# Reshaping a minibinder against a gamma-glutamylcyclotransferase family protein

The surface covered by this minibinder ran from a histidine-and-isoleucine patch, across a helix bearing exposed charges, to loops that mixed polar and hydrophobic side chains. It belongs to a gamma-glutamylcyclotransferase family protein from Pseudomonadota, and the binder met it with three helices in 63 residues. All structures and binding effects described here were computed, not measured.

Target sequence: MSHLIFVYGTLKQGFRNHHINHGERLPGVFHTVAALPLYVVGPNHLPWLVNAPGQGEPVAGELYRVDDAGLARMDELEQIERPDWYRRQPLQVRGEDGRVWDCEVYFGAASRLQLDPVHLGPLPAYTQAHAALRERALAAG

Starting binder: MSPERRRELARLVARYEALMRLLEAGVLTPEFREAFRAVRREIREIFLEETGNPDLAELYINH

Computed backbone of the complex, before any changes:
């Protein structure tokens, strides 16, 4: 079975967890059709996209085709069984040619914003500069 | 943190890292999934007990 997954954080090409992402990347940059708020949260500076349409702005990311094993691997990495954490949910994204795609994304629970410090956001994208801040936090312990 | 607790944390982190390498290699058996989830819970419990904030565990468990 083939699945389309939109990634906006550390699963993106060139980011820390991309090696877990064994998917085939669809070419180009994709944006969420809805405006959605992307934050950076918690002691380890996690990218946190919240399912609150109409807040924030369209978020840039990448679209991957994965098989069932690839999907299960991402689910385990994102800890989707954990309360107040990531959940895989439907999303529409738009490619550079204007085509709209139905896919899934790991949304972070809105309740986490009340439990963790919010360092940044709403953001239009999670960038290498943001990842560098996360790497410093992880190194500092 | 007591020396005993520091040793326990070090063992759990080493186990987490070993399980993470299995995940990277594509291991997804029910036994693996249970062990992976359990080790993350145990590390979070140490930080809950020692600091009152189990989310500090996120600095140690790879993500």
């Amino acid at each position: 079975m083939s699945h389309l997954i939109f990634v906006y954080g550390t699963l993106k090409q060139g980011f820390r967890n991309h090696h877990i992402n064994h998917g085939e990347r669809l070419p180009g940059v994709f944006h969420t059709v809805a405006a959605l708020p992307l934050y950076v949260v918690g002691p380890n500076h996690l990218p946190w996209l919240v399912n609150a349409p109409g807040q924030g702005e369209p978020v840039a990311g990448e679209l991957y085709r994965v098989d069932d094993a690839g999907l299960a691997r991402m689910d385990e990495l994102e800890q989707i069984e954990r309360p107040d954490w990531y959940r895989r949910q439907p999303l529409q994204v738009r490619g550079e040619d204007g085509r709209v795609w139905d896919c899934e994304v790991y949304f972070g629970a809105a309740s986490r914003l009340q439990l963790d410090p919010v360092h940044l956001g709403p953001l239009p994208a999670y960038t290498q500069a943001h990842a560098a801040l996360r790497e410093r936090a992880l190194a500092a312990g | 943190m007591s020396p005993e607790r520091r040793r326990e944390l070090a063992r759990l982190v080493a186990r987490y890292e070993a399980l993470m390498r299995l995940l990277e290699a594509g291991v997804l058996t029910p036994e693996f999934r249970e062990a992976f989830r359990a080790v993350r819970r145990e590390i979070r419990e140490i930080f809950l007990e020692e600091t009152g904030n189990p989310d500090l565990a996120e600095l140690y468990i790879n993500h």

Each variant was built on the best design so far, the baseline, and compared with it. Substitutions always refer to the binder.

## L23H/R37N

Binder L23, in helix 1, rested against target R73 and E76, while R37, in helix 2, formed salt bridges with target E76 and E81. The variant was expected to be a far weaker binder. It could not be placed reliably on the target; lost packing, lost charge pairing or both may have been responsible.

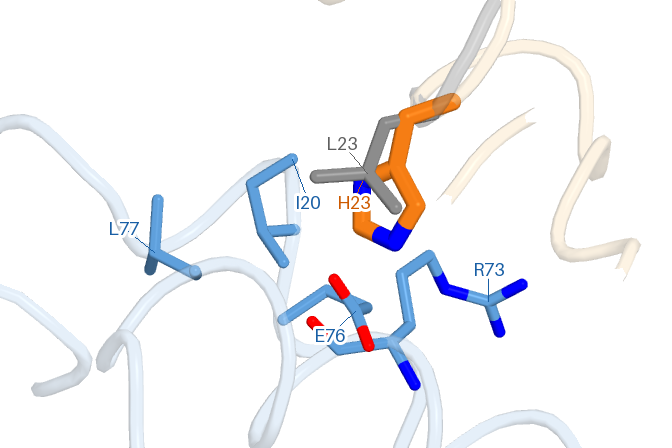
L23H overlaid on the baseline pose, with the old side chain gray, the new one orange and target I20, R73, E76 and L77 blue. Each close-up shows one of several predicted models, with close polar atoms joined by dashes; the text counts only contacts that most of the models share.

## F36L/E58D/H63N

Binder F36 grazed target E76, and E58 paired with target R82 while touching N44 and W85. The terminal H63 lay against target L46 and made backbone hydrogen bonds to N17 and R134. Expected to be a stronger binder, this variant became the baseline.

L36 remained peripheral. D58 kept the salt bridge and made a backbone hydrogen bond to target N44, while N63 made backbone bonds to target R16 and N17. Shorter side chains may have fitted these loops better, but no substitution was isolated.

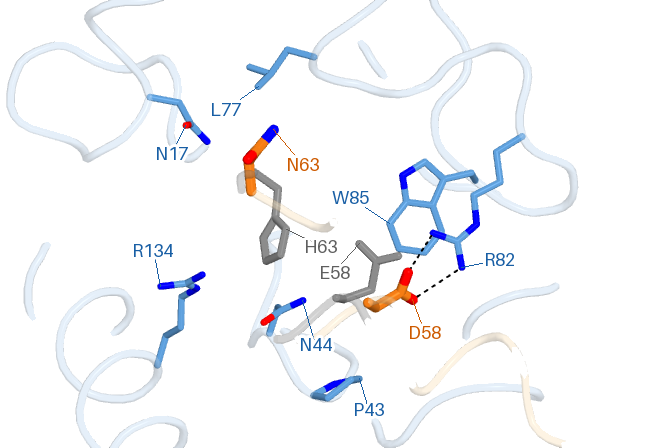
H63N and E58D among target N17, N44, R82, W85 and R134.

## R37Y/R40I/N62S

Binder R37 bridged target E76 and E81, while R40 paired with E81, touched Q79 and hydrogen-bonded to the E76 backbone. N62 leaned on target W85. The result was expected to be a much weaker binder, and no dependable pose emerged. Stripping positive charge from opposite an acidic patch was the likeliest cause.

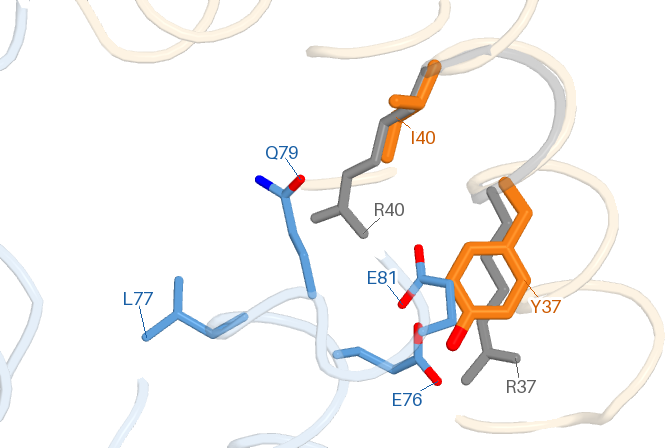
R37Y and R40I overlaid on the baseline pose near target E76, Q79 and E81.

## R37Y

Here only R37, the partner of target E76 and E81, changed. This variant too was expected to be a far weaker binder, with no reliable placement. One substitution thus sufficed, probably because a neutral ring cannot replace a guanidinium between carboxylates.

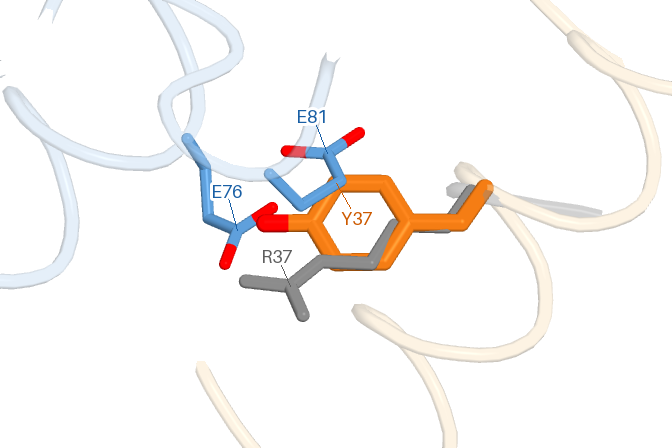
R37Y overlaid on the baseline pose beside target E76 and E81.

## E24R

Binder E24, in helix 1, lay across target H19 and I20 and hydrogen-bonded to H19. Expected binding was essentially unchanged, so the baseline stayed. Arginine made the same contacts, suggesting that the sign of the charge mattered little here.

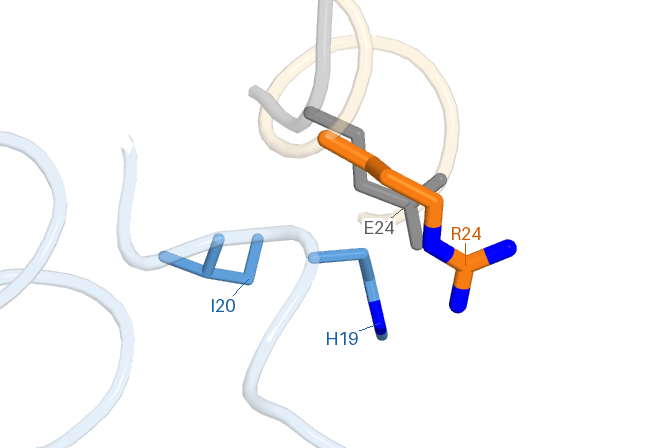
E24R beside target H19 and I20.

## E24K/R40H/N63Q

Binder E24 contacted target H19 and I20, R40 engaged target E76, Q79 and E81, and N63 bonded to target R16 and N17. Together, the substitutions were expected to give a much weaker binder. No trustworthy pose remained. Since position 24 had tolerated arginine, suspicion fell on the other two changes.

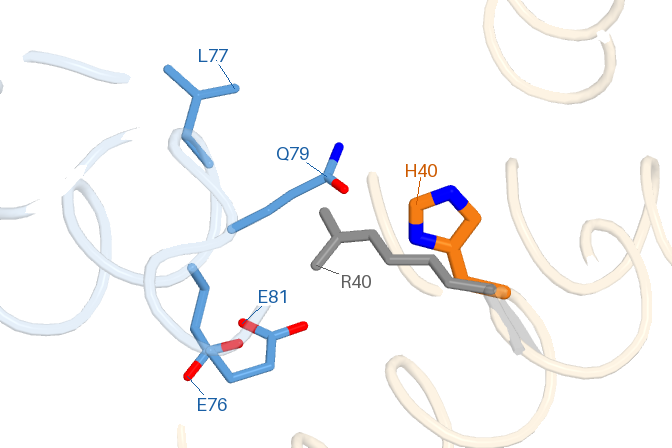
R40H overlaid on the baseline pose near target E76, Q79 and E81.

## R33S/R44I

In helix 2, R33 formed a salt bridge with target E76, and R44 hydrogen-bonded to target Q79 while lying against the like-charged R82. The variant was expected to be a weaker binder. S33 still hydrogen-bonded to target E76, but I44 only brushed R82, and binder D55 lost its salt bridge to that arginine. The lost interactions apparently outweighed any relief from repulsion.

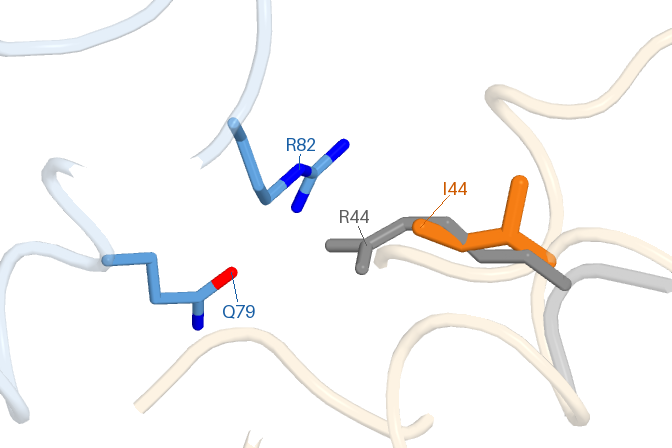
R44I beside target Q79 and R82.

## E24A/I46F

Binder E24 sat on target H19 and I20, whereas I46, in helix 2, had no persistent partner on the target. This pair was expected to make a stronger binder and was carried forward. A24 exchanged the old contacts for a backbone hydrogen bond to target H22, and F46 stayed off the interface. The contacts did not readily explain the gain.

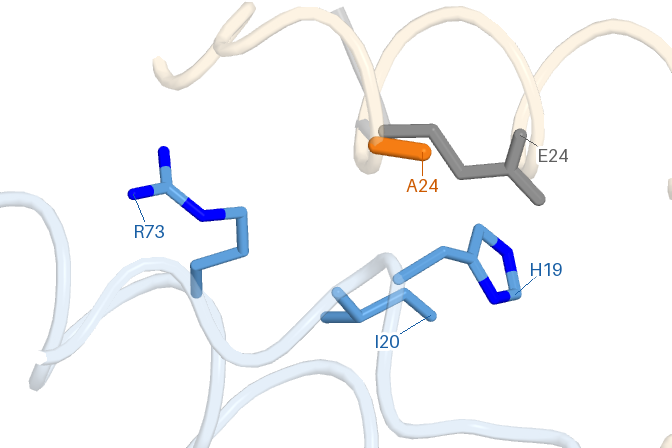
E24A near target H19, I20 and R73.

## A24E/D58E

Binder A24 made a backbone bond to target H22, and D58, in helix 3, engaged target N44 and R82. Restoring both glutamates was expected to yield a weaker binder. E24 again touched target H19 and I20, while E58 kept the aspartate's bonds and reached target W85. Partly burying carboxylates may have cost more than the extra packing returned.

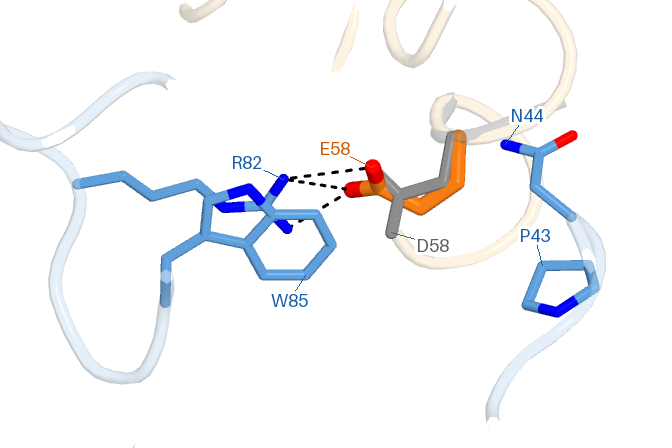
D58E among target P43, N44, R82 and W85.

## R40K/D55S

Binder R40 bonded to the backbone of target E76 and touched Q79. D55, in helix 3, paired with target R82 and R112 but also sat near the acidic D116. The variant was expected to be a stronger binder and replaced the baseline.

K40 hydrogen-bonded to target Q79, and S55 made only glancing contacts. Elsewhere, binder L36 settled against target E76, and L59 reached target R134 and A137. Removing the charge near D116 may have let helix 3 seat better, though the lysine could also have contributed.

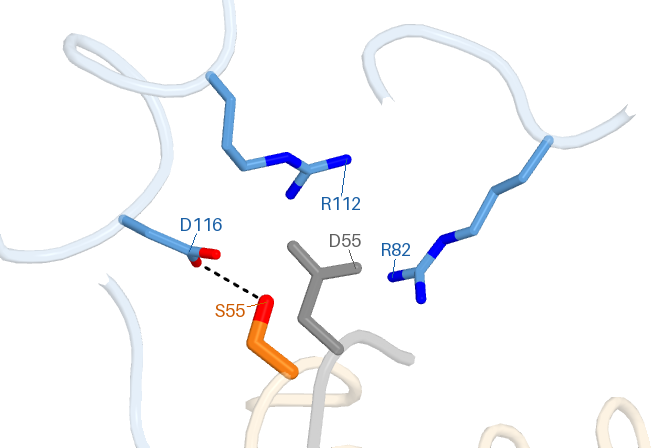
D55S near target R82, R112 and D116.

## R33Y/S55L

Binder R33 paired with target E76, and S55 skimmed target P43, R112 and D116. A far weaker binder was expected from this combination. Y33 touched target E76 without a salt bridge, although binder K40 picked one up. L55 found little to pack against, and L59 lost target R134 and A137. Either the missing charge or a leucine in polar surroundings could have been costly.

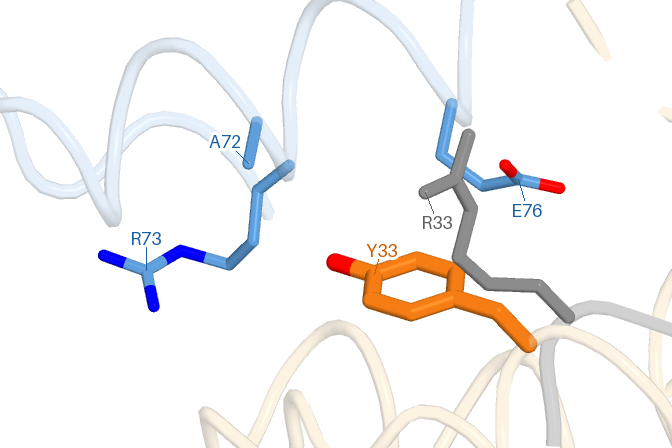
R33Y beside target A72, R73 and E76.

## L28V

Binder L28, in the loop after helix 1, rested on target A72. The variant was expected to bind about equally well and was not kept. V28 also reached target A69 and R73, but binder L36, K40 and L59 lost contacts, perhaps cancelling the local gain.

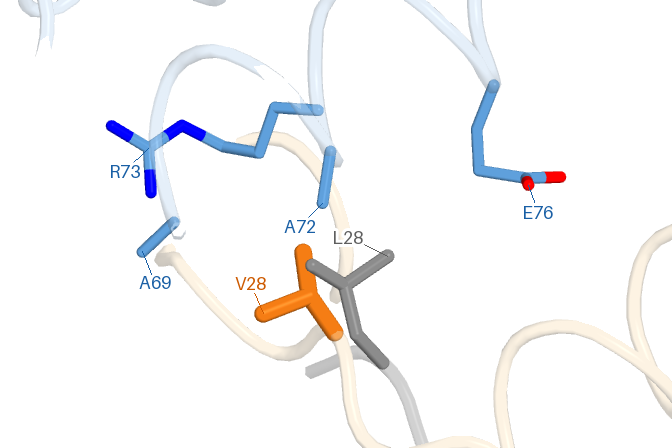
L28V near target A69, A72 and R73.

## S55D/N63R

Binder S55 made only light contact, whereas N63 now nestled against target L46 and W85, hydrogen-bonding with T10, R16, N17, L77, E78, Q79 and W85. This variant was expected to be a much weaker binder.

D55 recovered its salt bridge to target R82. R63 lost most of the asparagine's network and lay against target L138, close to the positive R16. A long cation probably suited this polar pocket poorly, although the restored aspartate may have shared the blame.

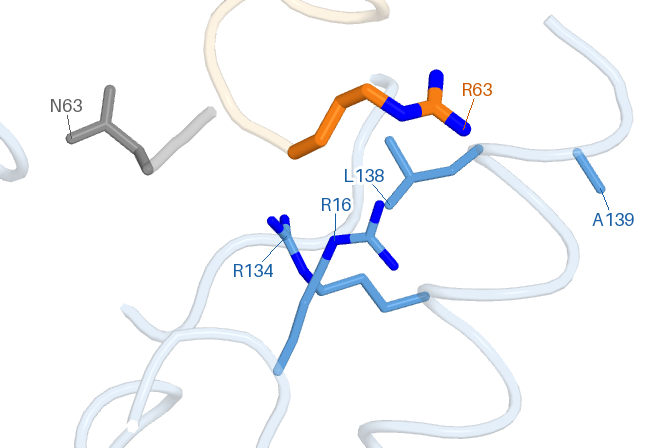
N63R near target R16, R134 and L138, with the old binder overlaid on the new pose.

## A24Y

Binder A24 offered only its backbone bond to target H22. With tyrosine, the design was expected to be a stronger binder, and it became the baseline. Y24 covered target H19 and I20, while contacts elsewhere were both gained and lost. The ring plausibly supplied packing that alanine could not, without the charge that glutamate or arginine brought to the same patch.

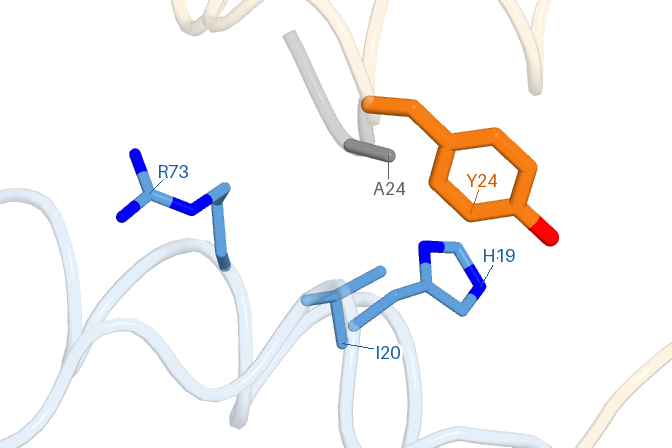
A24Y near target H19, I20 and R73.

## L23I/R44E/L59V

Binder L23 touched target R73 and E76, R44 engaged target Q79 and R82, and L59 lay against target P43 and L138. The triple variant was expected to be a far weaker binder. With no credible pose, the cause remained open: beta-branched residues may have disturbed the helices or their packing, and E44 added negative charge near an acidic surface.

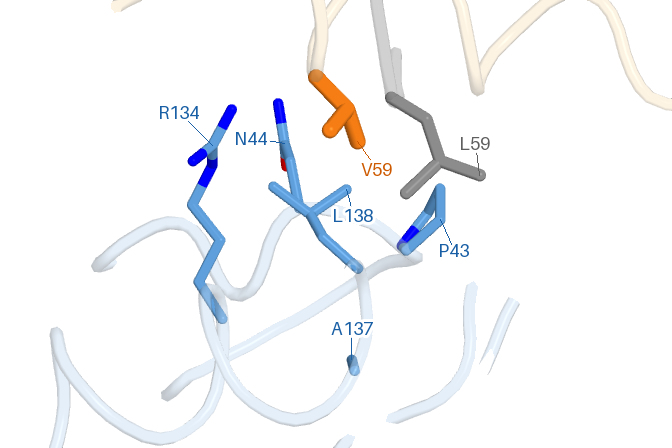
L59V among target P43, N44, R134, A137 and L138.

## L28I/R37M/D58S

Binder L28 covered target A69, A72 and R73, R37 paired with target E76 and E81, and D58 paired with target R82. These substitutions were expected to produce a much weaker binder. Its placement was uncertain, but neither methionine nor serine could have preserved the salt bridges, which fitted the earlier sensitivity at position 37.

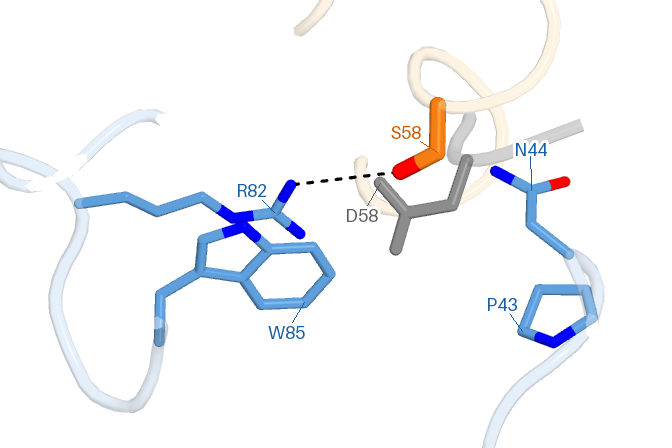
D58S near target P43, N44, R82 and W85.

## E24Y/F36L/R40K/I46F/D55S/E58D/H63N

The best design was the A24Y variant, carrying these seven accumulated substitutions. It was expected to be a far stronger binder than the starting design, and its interface was modelled with confidence.

Final binder: MSPERRRELARLVARYEALMRLLYAGVLTPEFREALRAVKREIREFFLEETGNPSLADLYINN

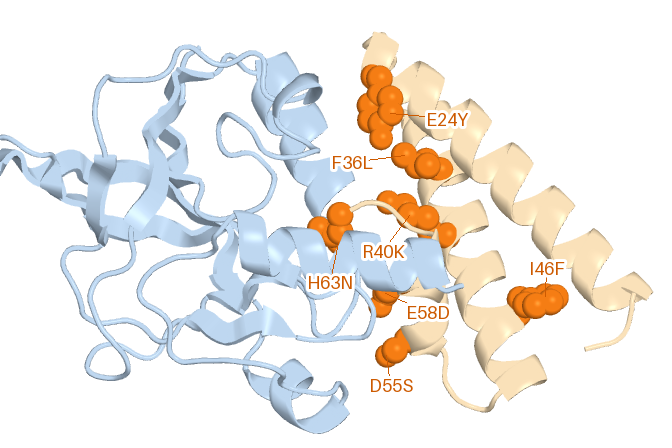
The final complex, with the target pale blue, the binder pale orange and side chains that differ from the start as orange spheres.

The predictions favored positive charge along binder helix 2, facing target E76 and E81. The evidence was clearest for R37; R33 and R44 also appeared worth keeping, though they were changed only in combinations. Position 40 accommodated arginine or lysine. Toward one end of the site, the preferred arrangement was uncharged packing: Y24 over target H19 and I20, L23 against target R73 and E76, and leucine or valine at position 28.

Toward the other end, the predictions favored a small neutral residue at binder position 55, D58 paired with target R82, L59 against target P43 and L138, and a compact N63 in the polar pocket, all inferred from combined substitutions. They argued against neutralizing the helix 2 arginines and, less directly, against bulk or negative charge at position 55 and longer side chains at position 63.